# Fitting a helical minibinder to ribosomal protein bS6

An exposed β-sheet poses a mixed chemical problem: a binder must cover hydrophobic side chains while accommodating the charges and backbone polar groups beside them. Such a sheet, with its adjoining loops, forms the site on small ribosomal subunit protein bS6 from unclassified Candidatus Omnitrophota.

Target sequence: MKKYEGLFILKPNLSDEEYGKLTAAVVEVITKNGGKVDGKEEMGTKDLAYPIKKEKKGRYFLVYFTAEPQSITAIERLYKINESVLRAVIFIHEVPA

Starting 90-residue minibinder: QERRERKFRAFLERLRATLRRIYRESGSGSSGYGGYPSLKTLALYADFFVDIARRLPPEEGIRELKRRFPEFSEEALRILYEQARALVEQ

Predicted structure:
């Protein structure tokens, strides 16, 4: 298993309840695919470089997790079909020199 | 939109590589954690580069970036500015 960092840009105009359900759903995609969440962090709402799904802003949510490298493609695919996840960027925590 | 996502990822990867090189070349023991930029750090820098690229043309933008990030070479700033500009001009 490898360590990963995920940046999730989420739909910005959600109630606190809807946002909580969305961040829980983001985490669930990871855990249901055999990953373990090591930490989470929020960065607030920021302007996007270009509109995504008609949104000009996005709510940034970070997840630190451990998963098998072969599961990452499936995890990324699941985020692409979620209309409330505007963008998901996953980097391996350690980058080879 | 898939091209835009690839461009965004490429921009972040370029920024990560640039910061990693800066950390190594500084020889700073102050980094203490191996000089590896987190994704949070990349997102903060990326947000600033994008903001500058949206608001300022190349010459002004690169000059402002150099003032804010003197540790970056002008060559690195120019490449990163152009990538951020390409994102905002879609």
């Amino acid at each position: 298993m490898k360590k990963y960092e995920g940046l999730f840009i989420l739909k910005p105009n959600l109630s606190d309840e809807e946002y909580g359900k969305l961040t829980a759903a983001v985490v669930e995609v990871i855990t249901k695919n055999g990953g373990k969440v090591d930490g989470k962090e929020e960065m607030g709402t920021k302007d996007l470089a270009y509109p995504i799904k008609k949104e000009k802003k996005g709510r940034y949510f970070l997840v630190y997790f451990t998963a098998e490298p072969q599961s990452i493609t499936a995890i990324e695919r699941l985020y692409k079909i979620n209309e409330s996840v505007l963008r998901a960027v996953i980097f391996i925590h350690e980058v080879p020199a | 939109q898939e091209r835009r996502e690839r461009k965004f990822r490429a921009f972040l990867e370029r920024l990560r590589a640039t910061l990693r090189r800066i950390y190594r070349e500084s020889g700073s023991g102050s980094s203490g954690y191996g000089g590896y930029p987190s994704l949070k750090t990349l997102a903060l820098y990326a947000d600033f580069f994008v903001d500058i690229a949206r608001r300022l043309p190349p010459e002004e933008g690169i000059r402002e970036l150099k003032r804010r990030f003197p540790e970056f070479s002008e060559e690195a700033l120019r490449i990163l500015y152009e990538q951020a500009r390409a994102l905002v001009e879609q």

All structures and binding outcomes here come from computation, not measurement. Each mutant carries substitutions in the binder and is compared with the baseline, the best design so far.

## Mutant 1

Problem: What follows from V50->I in helix 2 and V88->Y in helix 4?

Solution: Computed binding goes down, so the baseline stays. Both valines rest against target A49. I50 keeps that contact, whereas Y88 lies against target Y50 instead. A new salt bridge from binder D47 to target K46 does not compensate.

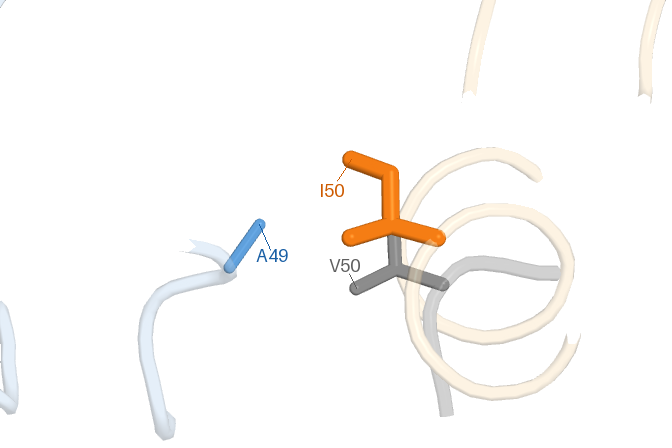
V50->I beside target A49, with the old side chain gray, the new one orange and the target blue. The close-ups each come from a single predicted structure, whose polar contacts are dashed; the text counts only contacts that most of the models share.

## Mutant 2

Problem: How does the binder fare with E5->F and F8->G in helix 1?

Solution: The pair is predicted to be severely damaging and is discarded. Baseline F8 covers target R87 and V89, while binder E5 only grazes target Y50 and K80. The mutant has no reliable placement; glycine plausibly removes packing and loosens the helix.

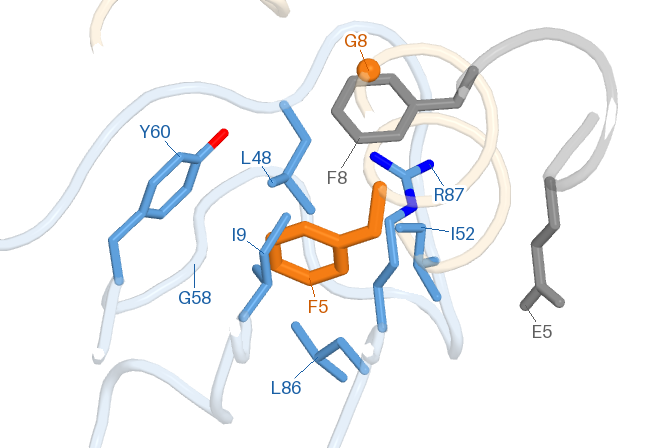
E5->F and F8->G laid onto the baseline's pose, with target residues including L48, I52 and R87.

## Mutant 3

Problem: What happens with E5->Y and F8->D in helix 1, plus R54->V in helix 2?

Solution: Computed binding drops sharply, and none is kept. The substitutions remove F8's ring and the arginine that hydrogen-bonds to the backbone of target L48. Aspartate may suit the nonpolar target V89 poorly, but the mutant's contacts are uncertain.

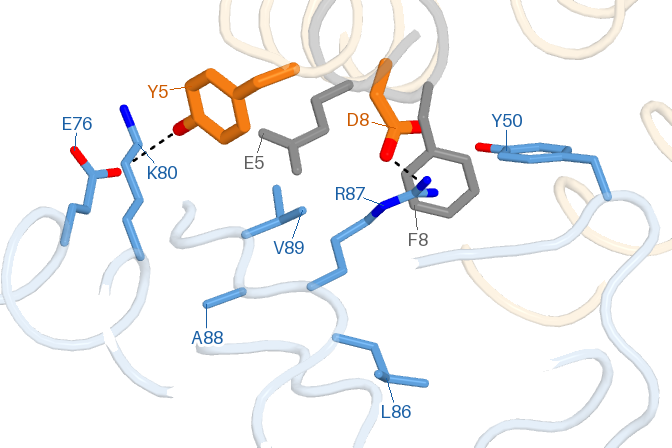
E5->Y and F8->D near target Y50, K80, R87 and V89.

## Mutant 4

Problem: Do E5->M in helix 1 and L87->A in helix 4 change predicted binding?

Solution: This mutant is predicted to bind far more weakly and is dropped. Both original residues merely brush the target, around its Y50, yet no convincing complex remains. Such light contacts do not explain the loss.

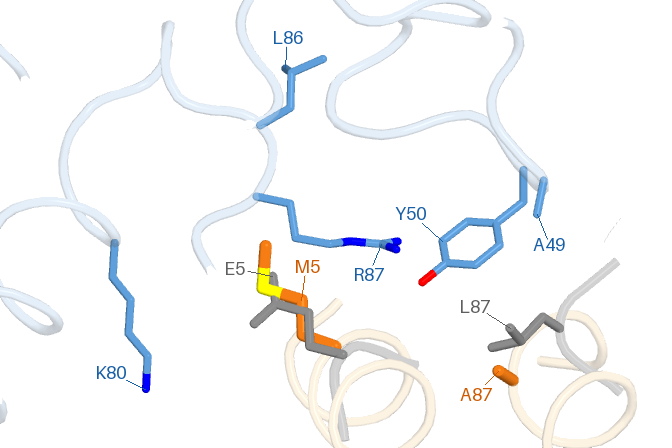
E5->M and L87->A with target A49, Y50, K80 and R87.

## Mutant 5

Problem: What is the effect of R4->V in helix 1 with R54->Y in helix 2?

Solution: The combination is predicted to be damaging, leaving the baseline unchanged. V4 still touches target Y50 but lacks R4's backbone hydrogen bond to it, and Y54 gives up the bond to target L48's backbone. Either loss could matter, despite a new salt bridge between binder D47 and target K46.

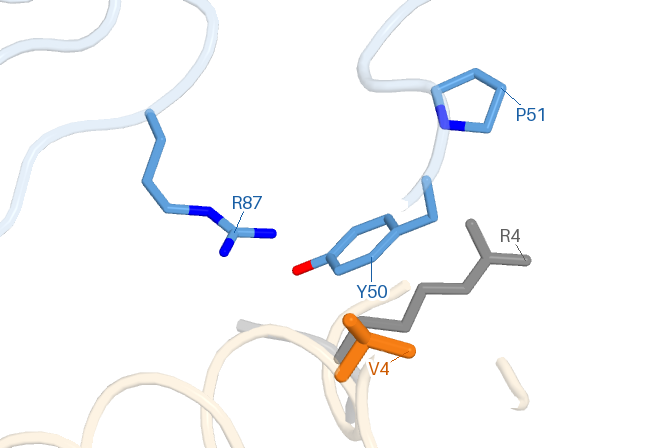
R4->V beside target Y50, P51 and R87.

## Mutant 6

Problem: How do R16->S, K40->R and V88->A, in helices 1, 2 and 4, perform together?

Solution: Computed binding falls steeply, and all are rejected. In the baseline, R16 lies against target F91, V88 meets target A49, and K40 pairs with target E41 while touching target M43 and L62. Arginine preserves the charge, so altered shape or lost packing may be responsible, though there is no dependable pose to check.

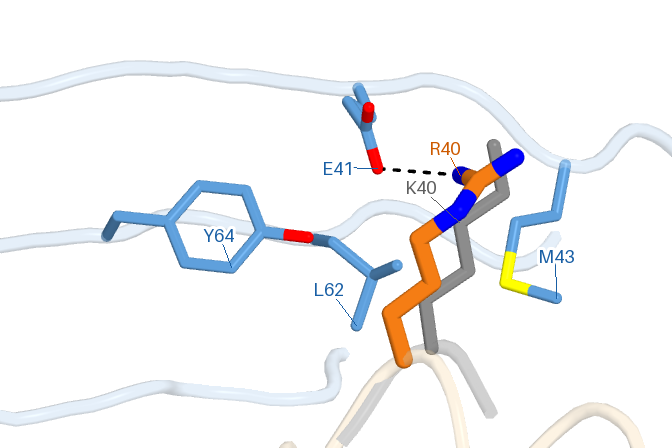
K40->R among target E41, M43, L62 and Y64.

## Mutant 7

Problem: What comes of adding aromatic rings through R4->W and R9->W in helix 1 and L39->Y in helix 2?

Solution: They are predicted to be highly damaging and are not retained. Baseline L39 nestles among target E5, G6, L7, L62 and F91, where tyrosine may not fit. Replacing R9 also removes the side chain that bonds to target I90's backbone. The mutant's position is unresolved.

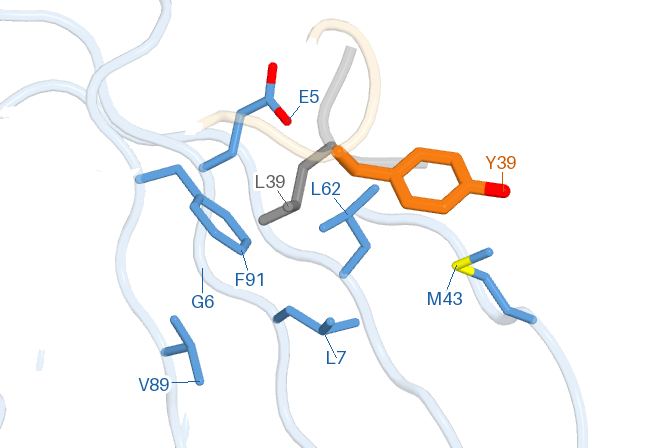
L39->Y amid target E5, G6, L7, L62 and F91.

## Mutant 8

Problem: Where do the loop substitution Y36->K and L87->V in helix 4 leave the design?

Solution: It is predicted to bind much more weakly, so the baseline stands. Y36 originally lies against target E94 and V95, while L87 skims target A49 and Y50. No clear binding mode emerges, suggesting that a possible charge pair with target E94 cannot offset the lost packing.

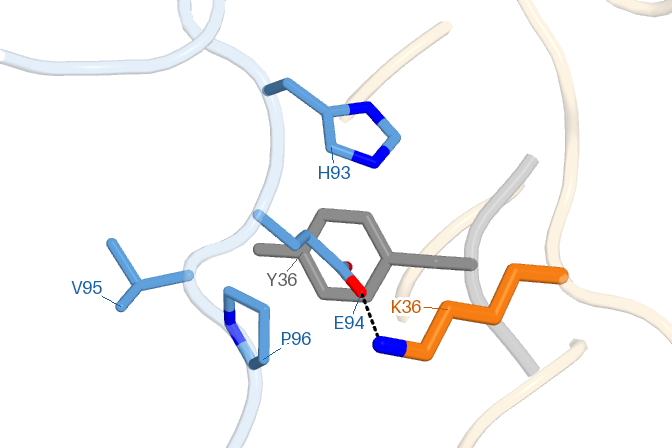
Y36->K alongside target H93, E94, V95 and P96.

## Mutant 9

Problem: Helix 2 receives L39->H, K40->Y and A43->L. What results?

Solution: Computed binding goes far down, and the mutant is set aside. The original residues sit together on the sheet, with K40 bridging to target E41 and A43 touching target M43. Added bulk and lost charge probably disrupt that fit, although the mutant cannot be placed reliably.

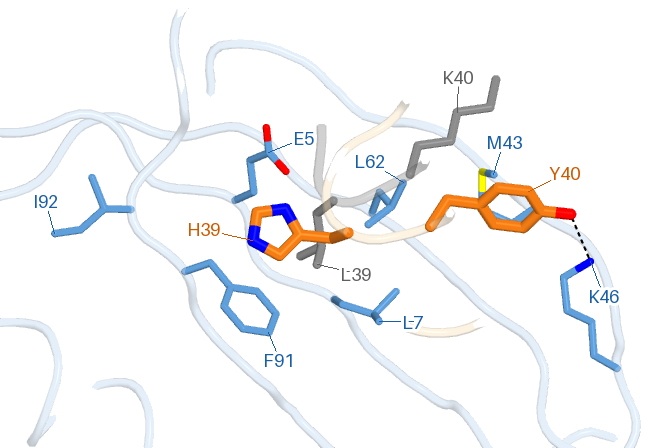
L39->H and K40->Y with target L7, M43, L62 and F91.

## Mutant 10

Problem: What do L12->M and R16->L in helix 1 do?

Solution: Much weaker binding is predicted, and neither is adopted. L12 and R16 both press against target F91, and the mutant lacks a trustworthy pose. Since both replacements are hydrophobic, shape or R16's charged tip may matter beyond simple greasiness.

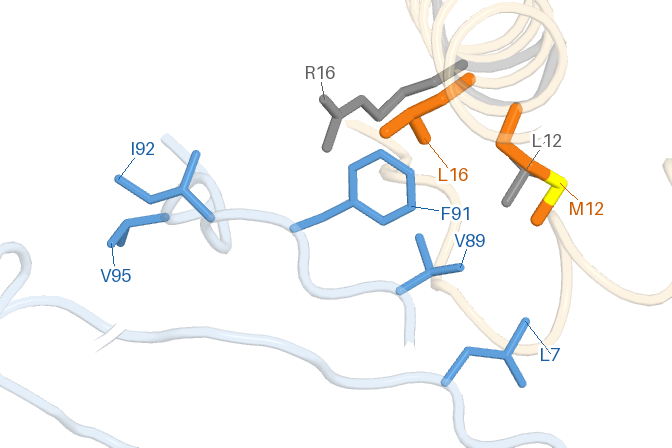
L12->M and R16->L near target V89, F91 and I92.

## Mutant 11

Problem: How does the design respond to E13->S in helix 1 and Y36->F in the loop?

Solution: The pair is predicted to be tolerated, with about equal binding, and the baseline remains. S13 loses E13's contact with target F91, while F36 keeps target E94 and trades target V95 for P96. Elsewhere, R9 releases target I90 and F91, L12 replaces F8 against target V89, and binder E5 pairs with target R87. These shifts may cancel out.

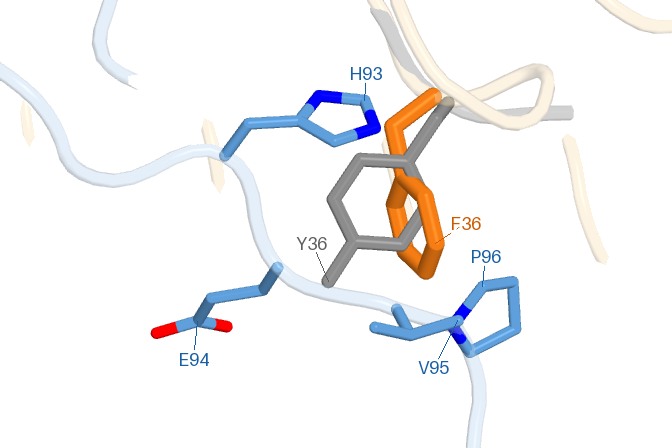
Y36->F beside target E94, V95 and P96.

## Mutant 12

Problem: What is the outcome of E13->R in helix 1, G29->I in a loop and D47->Q in helix 2?

Solution: Computed binding goes up, and this becomes the baseline. Binder D47 scarcely reaches the target, but the longer Q47 hydrogen-bonds to the backbone of target D47. Its neutral amide is a plausible contributor, though not tested alone. Neither R13 nor I29 makes a lasting target contact, and R9 again lets go of target I90 and F91.

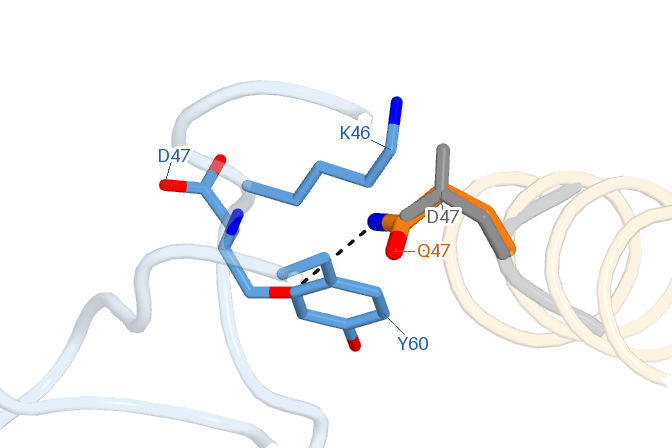
D47->Q with target K46, D47 and Y60.

## Mutant 13

Problem: Do F8->Y and R13->K in helix 1 make a difference?

Solution: The mutant is predicted to bind more tightly, and both substitutions carry forward. Y8 retains F8's contact with target R87 and shifts from target V89 to Y50, perhaps because a hydroxyl-bearing ring suits this partly polar patch. Neither residue at position 13 steadily engages the target. Binder Y36 gains a hydrogen bond to target E94 but leaves target V95 and P96.

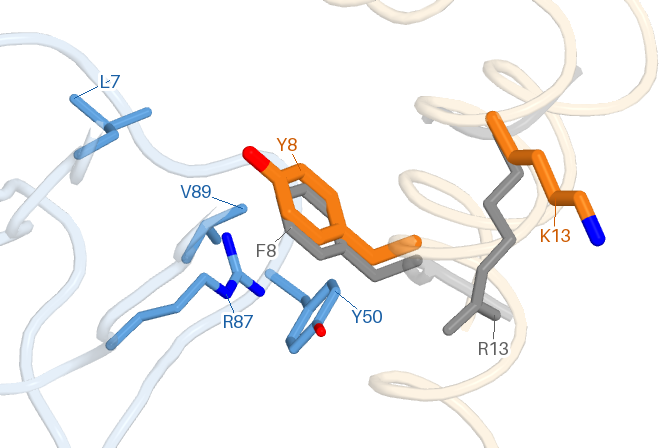
F8->Y and R13->K with target L7, Y50, R87 and V89.

## Mutant 14

Problem: What follows from R4->L and E5->D, early in helix 1?

Solution: The pair is predicted to be advantageous and joins the baseline. L4 preserves R4's packing and backbone hydrogen bond with target Y50. D5 keeps a hydrogen bond to that tyrosine but loses E5's backbone bond to it and the salt bridge to target R87. Binder Y8, K13 and Y36 gain packing against target V89, F91 and P96, respectively. That may outweigh the polar losses, which include Y36's hydrogen bond to target E94.

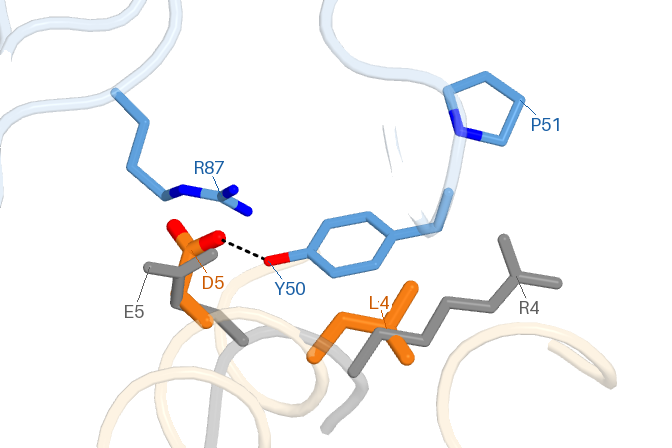
R4->L and E5->D beside target Y50, P51 and R87.

## Mutant 15

Problem: How do L4->V and R9->G in helix 1 affect the design?

Solution: Computed binding goes down sharply, so neither is kept. V4 again touches target Y50 without the backbone hydrogen bond, and G9 loses the bond R9 now makes to target A88's backbone. Both replacements may also weaken the helix. New contacts, including binder D5 with target R87 and R16 with target I92's backbone, fail to compensate.

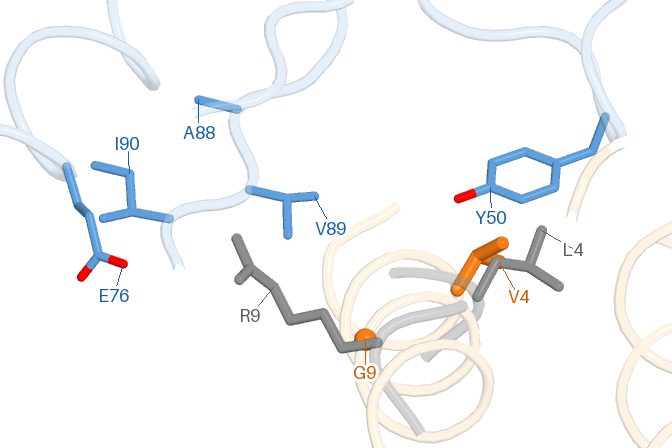
L4->V and R9->G with target Y50, A88, V89 and I90.

## Mutant 16

Problem: What happens with Y8->F in helix 1 and Y36->L in the loop?

Solution: The mutant is predicted to bind more weakly, and the baseline holds. F8 keeps target V89 but loses target R87; L36 keeps target E94 but loses target P96. The reduced coverage appears to outweigh new salt bridges from binder D5 and R20 to target R87 and E94, and L39's renewed contact with target L62.

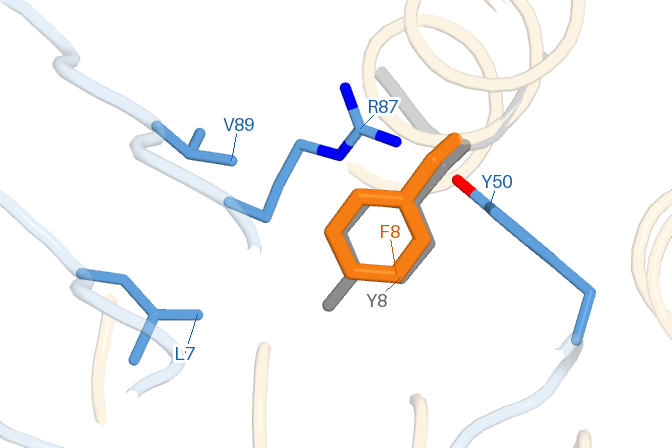
Y8->F near target L7, Y50, R87 and V89.

## What this target wants from a binder

The best design is mutant 14, carrying R4->L, E5->D, F8->Y, E13->K, G29->I and D47->Q relative to the start. It is predicted to bind far more tightly than the starting design, through a confidently modelled interface.

Final sequence: QERLDRKYRAFLKRLRATLRRIYRESGSISSGYGGYPSLKTLALYAQFFVDIARRLPPEEGIRELKRRFPEFSEEALRILYEQARALVEQ

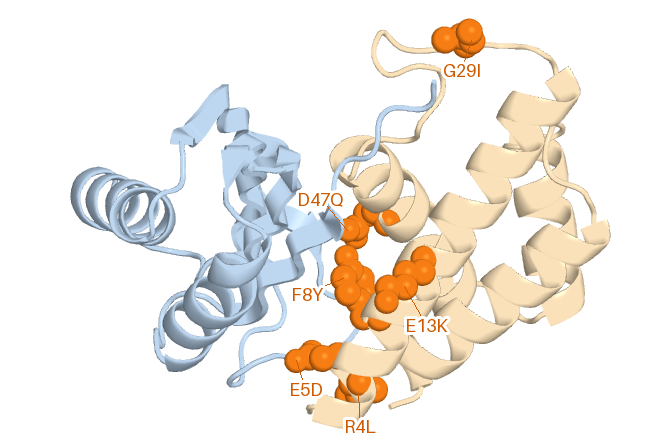
The final complex, with the target pale blue, the binder pale orange and side chains that differ from the start as orange spheres.

On the sheet, the predictions favor keeping a closely fitted core: binder L39 against target L7 and F91, L12 and R16 around that same phenylalanine, small A43 against target M43, and K40 paired with target E41. On either side they favor aromatic rings, with Y8 over target R87 and V89, and Y36 against target E94 and P96, where phenylalanine also appears tolerable.

Along the target's exposed backbone, the predictions favor long hydrogen-bond donors: binder R9, Q47 and R54 reach target A88, D47 and L48, respectively. Around target A49 and Y50, they favor aliphatic packing from binder L4, V50, L87 and V88, supported by a hydrogen bond from D5.

The predictions argue against glycine in helix 1, valine at position 4, rings at positions 39 and 40, and giving up packing or backbone hydrogen bonds for extra salt bridges. Because every mutant combines substitutions, each of these preferences remains an inference.